# Residue replacements in an antibody Fv against a YopX domain protein

## The starting design

The starting design was an antibody Fv that sat against the strands and adjoining loops of a YopX protein domain-containing protein from Flavobacteriales. All structures and binding effects described here were predicted by computation, and none was measured.

Target sequence, possibly one domain of the protein: MTAQIGEILLIDHQQYIIAEQPLHNYFKKLDHPPYFTPPSPTCWRGYYGKWELRDDELFLINFKGYLDDLNEVDLAYLFPGQEDVFAKWYSGIVKIPQGKLINFNQLTHTSIYEEDLMLCFENGKLIDYIVHSNCTNSEREVEI

Starting design: VH: QITLKESGPTLVKPTQTLTLTCTFSGFLLQLPDSADSWIRQPPGKALEWLASINRDDEKFYNPSLKSRLTVTKDTSKNQVVLTMTNMDPVDTATYYCARSNNNIFSYWGQGTLVTVSS VL: DIQMTQSPSSLSTSVGDRVTITCRASQDISNNLAWYQQKPGKAPKLLIYDATSRVSGVASRFSGSGSGTDFTFTISSLQPEDVATYFCQQYRSLPLTFGQGTKLEIK

The prefixes H: and L: mark the antibody's heavy and light chains, and unprefixed residues belong to the target. Numbering is sequential along each chain.

In CDR-H1, H:Phe27 lay along target Leu126 to Tyr129, and the H:Leu28 backbone hydrogen-bonded to Tyr129. H:Leu29 met Leu119, Leu126 and Tyr129, while H:Leu31 rested on Ile11 and Tyr16. H:Arg55 in CDR-H2 formed a salt bridge with Glu115. CDR-H3 engaged the stretch from Ile11 to Tyr16, and the light chain gathered around His13.

Each trial modified the best design so far, called the working design, and was compared with it.

## Trial 1: H:serine 100 to arginine and L:valine 55 to isoleucine

The arginine and isoleucine pair scored far below the starting design. H:Ser100 in CDR-H3 had made no steady target contact, whereas L:Val55 in CDR-L2 had touched His13. The variant could not be placed reliably on the target. Both replacements added bulk, but neither could be blamed individually.

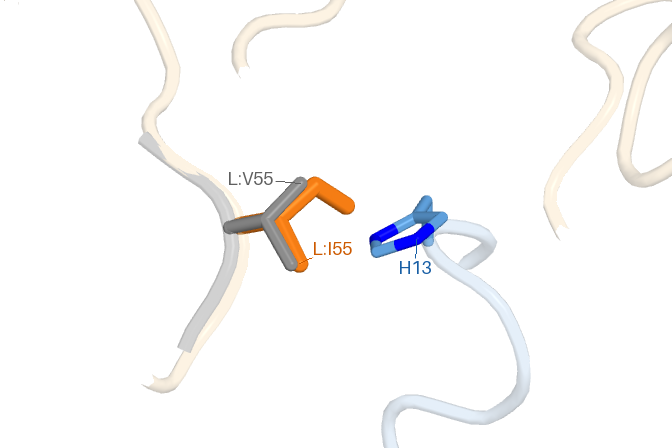
L:valine 55 to isoleucine near His13, overlaid on the earlier pose, with the old side chain gray, the new one orange and the target blue. Here and below, any dashes link polar atoms that lie close in one sampled model; some don't hold up in repeat predictions, and the text doesn't count them.

## Trial 2: H:glutamine 30 to lysine and H:arginine 55 to tyrosine

With lysine and tyrosine, the variant scored below the starting design. H:Gln30 had only grazed Gln98 and Val131, while H:Arg55 had paired with Glu115. Neutral tyrosine cannot form that salt bridge, a plausible cost, although no dependable model of the complex emerged.

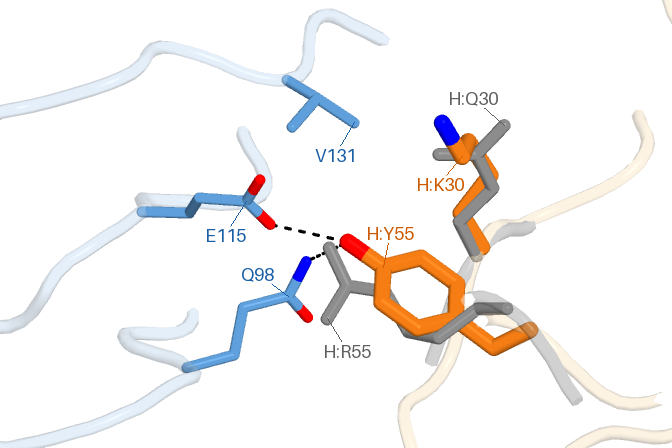
H:glutamine 30 to lysine and H:arginine 55 to tyrosine, with Gln98, Glu115 and Val131.

## Trial 3: H:tyrosine 107 to asparagine

Asparagine at this CDR-H3 position scored below the original tyrosine. The ring had only brushed Asp12 and Asp55, and the variant's placement was uncertain, so the contacts did not explain the loss.

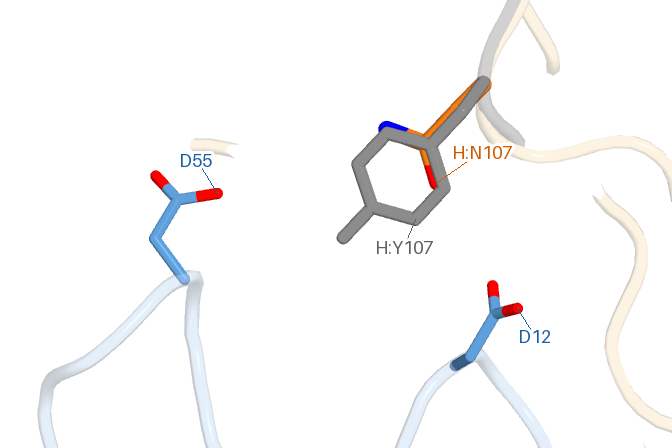
H:tyrosine 107 to asparagine, overlaid on the earlier pose beside Asp12 and Asp55.

## Trial 4: H:phenylalanine 27 to isoleucine

The isoleucine variant scored above the start and became the working design. H:Ile27 kept Leu126, Ile127 and Tyr129 as partners but no longer reached Asp128. Elsewhere, H:Leu31 gained contact with Leu117 and H:Tyr107 settled against Asp12. The smaller, branched hydrophobic side chain may have fitted the strand in a way that let the other residues sit closer.

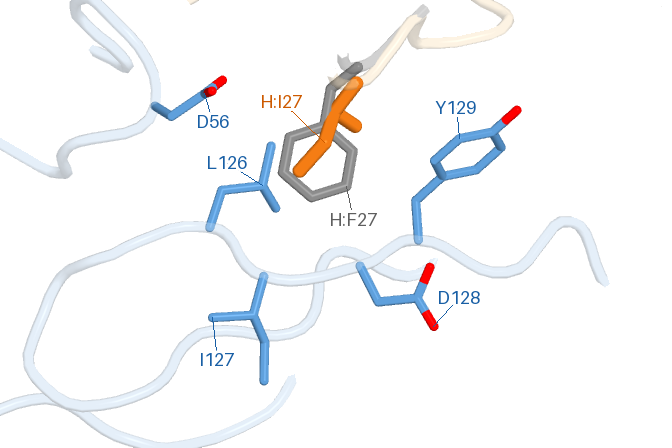
H:phenylalanine 27 to isoleucine, with Asp56 and Leu126 to Tyr129.

## Trial 5: H:tyrosine 107 to arginine

Arginine here scored far below the working design. H:Tyr107 had leaned on Asp12 and hydrogen-bonded to it. A positive charge might have been expected to suit that acidic neighbour, but no reliable pose was found and the drop remained unexplained.

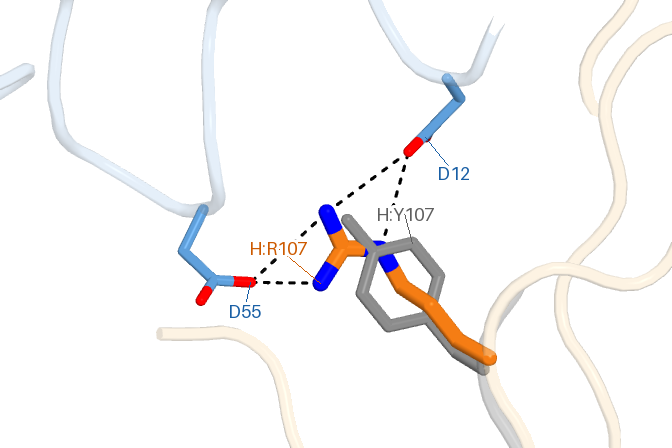
H:tyrosine 107 to arginine near Asp12 and Asp55.

## Trial 6: H:asparagine 102 to leucine and L:tyrosine 49 to asparagine

Leucine and asparagine together scored about level with the working design and were not kept. H:Leu102 largely gave up the packing against Gln14, while L:Asn49 stayed against His13 and added a hydrogen bond. H:Asn101 gained hydrogen bonds to Gln14 and the Asp12 backbone, but H:Leu31 lost Ile11, Tyr16 and Leu117. The polar gains may have offset the lost packing.

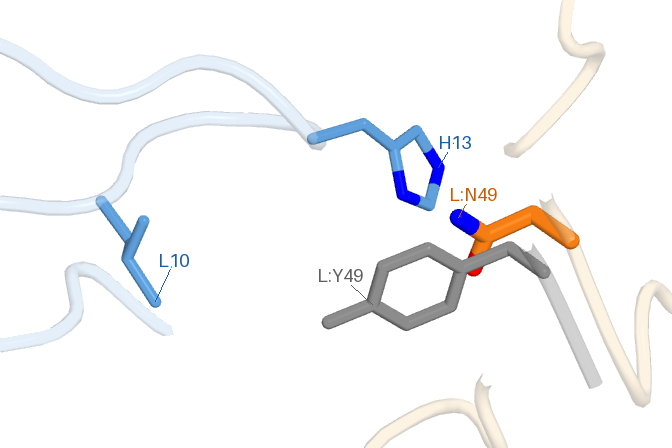
L:tyrosine 49 to asparagine, with Leu10 and His13.

## Trial 7: H:glutamine 30 to proline and H:tyrosine 107 to arginine

Combining proline with arginine scored above the working design, and both were carried forward. H:Gln30 had touched Tyr129 and Val131, hydrogen-bonding to the former. H:Pro30 lay against Leu117 and Tyr129 and preserved the backbone hydrogen bond to Gln98. H:Arg107 replaced the tyrosine's contacts with a salt bridge to Asp12. Losses elsewhere included the bond from H:Leu28 to Tyr129.

Arginine alone had scored far below the same working design in trial 5, so proline made the difference between these variants, perhaps by stiffening CDR-H1. Proline was not tested without the arginine.

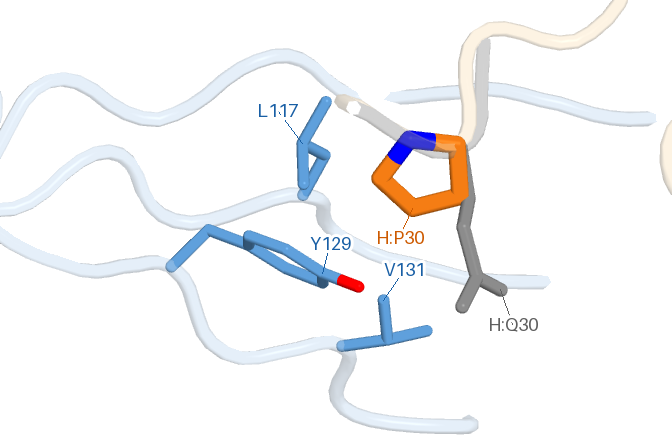
H:glutamine 30 to proline, with Leu117, Tyr129 and Val131.

## Trial 8: H:leucine 29 to tryptophan and H:asparagine 102 to glutamine

The variant bearing tryptophan and glutamine scored far below the working design. H:Leu29 had nestled among Ile11, Leu119, Leu126 and Tyr129, and H:Asn102 had rested on Gln14. Tryptophan's fused rings may have been too broad for the hydrophobic site, but the pose was unresolved and glutamine could also have contributed.

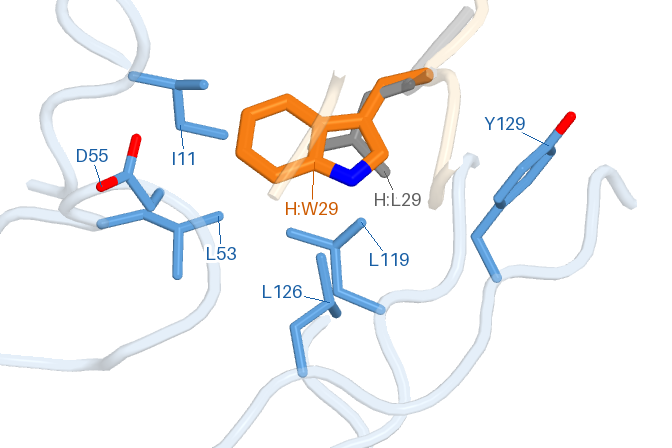
H:leucine 29 to tryptophan among Ile11, Leu53, Leu119, Leu126 and Tyr129.

## Trial 9: H:isoleucine 27 to valine

Shortening isoleucine to valine put the score far below that of the working design. H:Ile27 had covered Leu126, Ile127 and Tyr129, whereas the valine variant had no trustworthy placement. Valine is similarly branched but one carbon smaller, which suggested that reach mattered as well as shape.

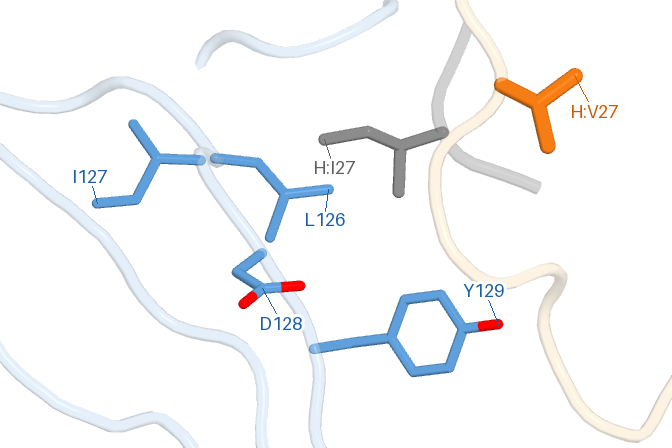
H:isoleucine 27 to valine, overlaid on the earlier pose along Leu126 to Tyr129.

## Trial 10: H:leucine 29 to tyrosine and H:phenylalanine 60 to tyrosine

The two tyrosines scored above the working design and were both retained. H:Tyr29 kept the leucine's partners and also reached Leu53 and Leu117. Nearby, H:Ile27 gained Asp128, H:Leu28 recovered its backbone bond to Tyr129, and H:Pro30 exchanged Leu117 for Val131.

Neither H:Phe60 nor H:Tyr60 made steady target contact. Fuller occupation of the hydrophobic site by H:Tyr29 was therefore the likelier explanation, although no variant isolated it.

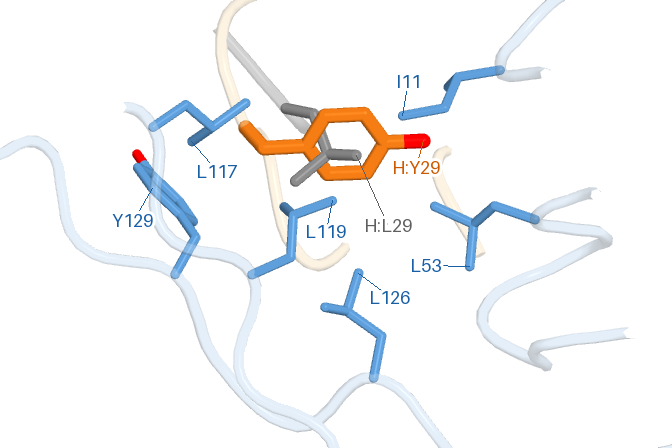
H:leucine 29 to tyrosine among Ile11, Leu53, Leu117, Leu119, Leu126 and Tyr129.

## Trial 11: H:arginine 55 to glutamine

Glutamine in place of arginine scored below the working design. H:Arg55 had formed a salt bridge with Glu115 and a hydrogen bond with Gln98, and the shorter, neutral side chain held neither. Some packing around Asp12, His13 and Gln14 also disappeared. This single replacement suggested that arginine's charge and length supported predicted binding.

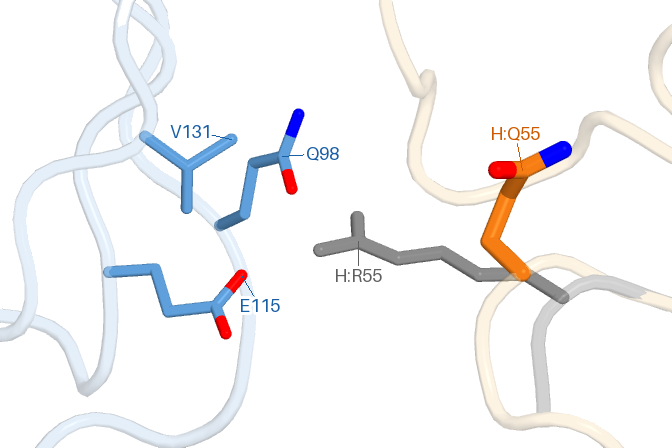
H:arginine 55 to glutamine, with Gln98, Glu115 and Val131.

## Trial 12: H:isoleucine 27 to phenylalanine

Restoring phenylalanine scored far below the working design. Both side chains lay along Leu126 to Tyr129, and only the contact between H:Asn102 and Gln14 was lost. The contacts did not account for so large a drop, but its direction agreed with trial 4: touching the same residues evidently did not mean fitting them equally well.

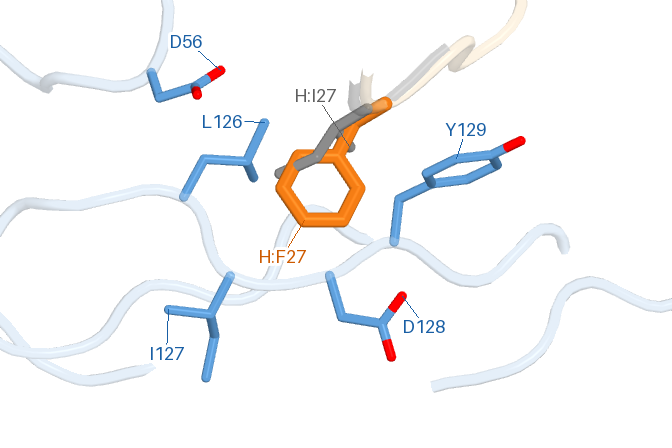
H:isoleucine 27 to phenylalanine, with Asp56 and Leu126 to Tyr129.

## Trial 13: H:tyrosine 29 to phenylalanine and H:arginine 55 to glycine

Phenylalanine paired with glycine scored far below the working design. H:Phe29 retained all of the tyrosine's packing partners, whereas H:Gly55 lost Gln98 and Glu115, and H:Ile27 slipped off Asp128. Removing arginine probably contributed, as in trial 11. Any further cost from glycine's flexibility or the missing tyrosine hydroxyl could not be separated.

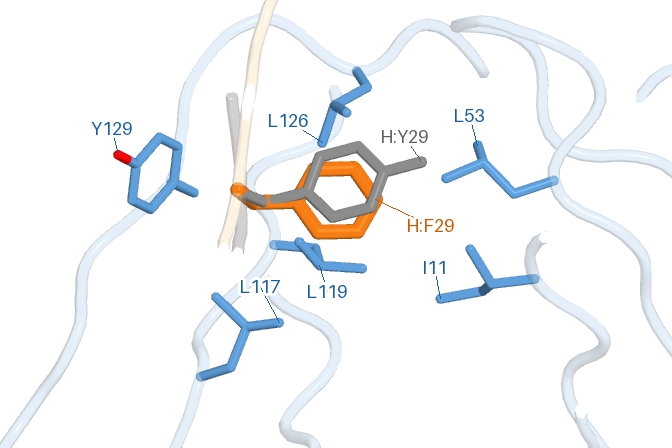
H:tyrosine 29 to phenylalanine among Ile11, Leu53, Leu117, Leu119, Leu126 and Tyr129.

## Trial 14: H:asparagine 101 to threonine

Threonine left the score essentially unchanged and was not adopted. H:Asn101 had hydrogen-bonded to Tyr16 and the Ile11 backbone while touching Asp12 and Gln14. H:Thr101 kept only the Gln14 contact, and H:Asn102 switched from packing against Gln14 to hydrogen-bonding with it. Either that bond compensated, or the original bonds offered little advantage over bonds to water.

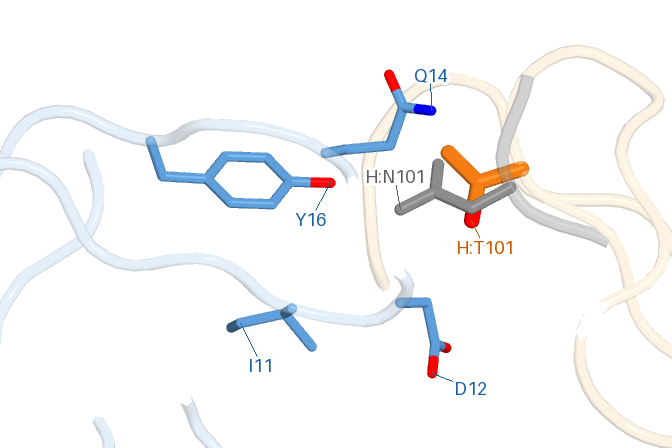
H:asparagine 101 to threonine, with Ile11, Asp12, Gln14 and Tyr16.

## Trial 15: H:isoleucine 27 to phenylalanine and H:arginine 107 to tyrosine

Returning to phenylalanine and tyrosine gave a score far below the working design's. H:Phe27 met the same strand residues, but H:Tyr107 only skimmed Asp12 and Asp55 in place of the salt bridge. H:Ser106 gained hydrogen bonds to Asp12 and His13, while the CDR-H1 backbone lost its bonds to Tyr129 and Gln98. Phenylalanine alone had already caused a large drop, leaving the tyrosine's share unknown.

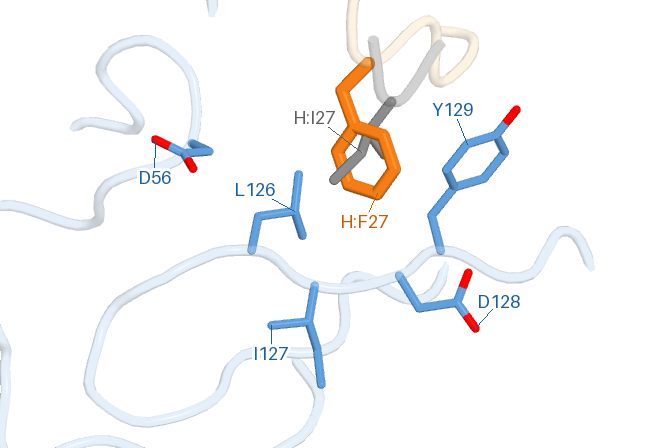
H:isoleucine 27 to phenylalanine beside Asp56 and Leu126 to Tyr129.

## Trial 16: H:arginine 55 to asparagine and H:arginine 107 to aspartate

With asparagine and aspartate replacing the arginines, the variant scored far below the working design. H:Asn55 held neither Gln98 nor Glu115, and H:Asp107 put a negative charge beside Asp12, where a salt bridge had been. The pose shifted, and L:Ser56 lost its hydrogen bond to Arg54. Lost attraction and new repulsion were both plausible causes.

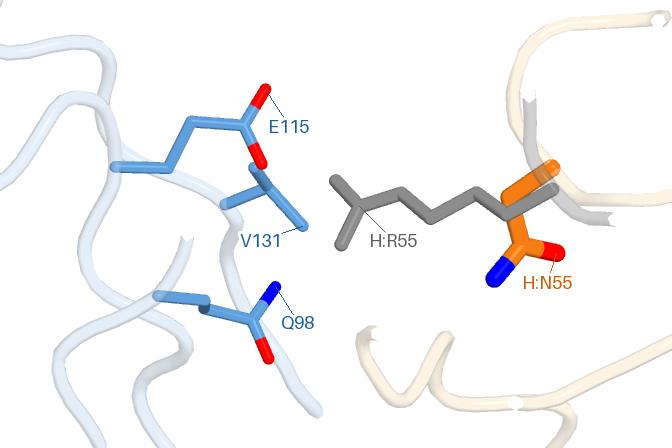
H:arginine 55 to asparagine, with Gln98, Glu115 and Val131.

## Trial 17: H:serine 34 to isoleucine and H:alanine 35 to serine

Isoleucine and serine together scored above the working design and were kept. Neither CDR-H1 position made steady target contact before or after, and H:Arg55 lost its hydrogen bond to Gln98. The contacts did not explain the gain, though an indirect effect on loop shape was possible.

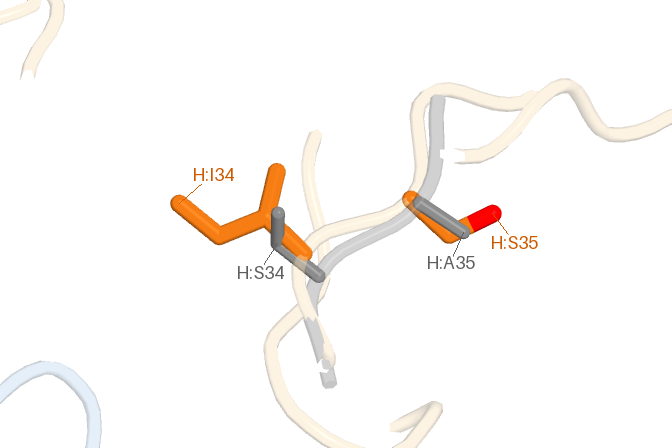
H:serine 34 to isoleucine and H:alanine 35 to serine, with no target residue close enough to show.

## The final design

Trial 17 gave the best design overall, which scored far above the start and had a confidently predicted interface. Its replacements were H:Ile27, H:Tyr29, H:Pro30, H:Ile34, H:Ser35, H:Tyr60 and H:Arg107.

Final design: VH: QITLKESGPTLVKPTQTLTLTCTFSGILYPLPDISDSWIRQPPGKALEWLASINRDDEKYYNPSLKSRLTVTKDTSKNQVVLTMTNMDPVDTATYYCARSNNNIFSRWGQGTLVTVSS VL: DIQMTQSPSSLSTSVGDRVTITCRASQDISNNLAWYQQKPGKAPKLLIYDATSRVSGVASRFSGSGSGTDFTFTISSLQPEDVATYFCQQYRSLPLTFGQGTKLEIK

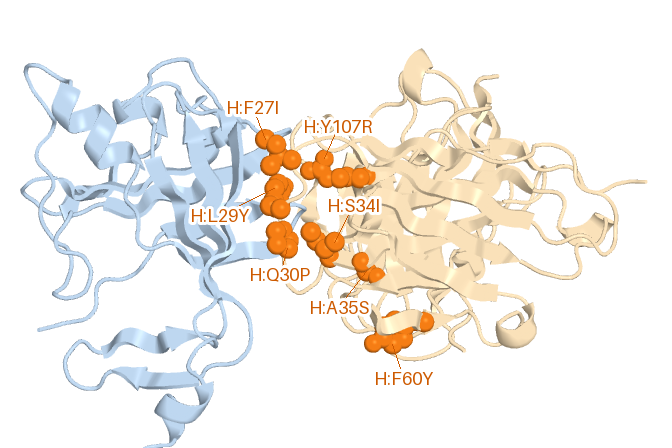
The final complex, with the target pale blue, the binder pale orange and side chains that differ from the start as orange spheres.

## What the predictions favored

The predictions favored a closely fitted, hydrophobic CDR-H1 against the target strands bearing Leu117, Leu119, Leu126 and Tyr129. At H:27, isoleucine outscored both larger phenylalanine and smaller valine. The best design combined it with tyrosine at H:29 and proline at H:30, each introduced alongside another replacement, and held backbone hydrogen bonds to Tyr129 and Gln98.

Around this patch, the favored designs placed positive side chains opposite acidic ones: H:Arg55 at Glu115 and H:Arg107 at Asp12, the latter succeeding only alongside H:Pro30. Contacts near His13 and Gln14 appeared more tolerant, accepting threonine at H:101 and the paired replacements at H:102 and L:49. H:Ile34 and H:Ser35 helped jointly without steady target contact.

The predictions argued against changing the size of H:Ile27 or removing H:Arg55, and, from paired replacements only, against tryptophan at H:29 or a negative charge facing Asp12.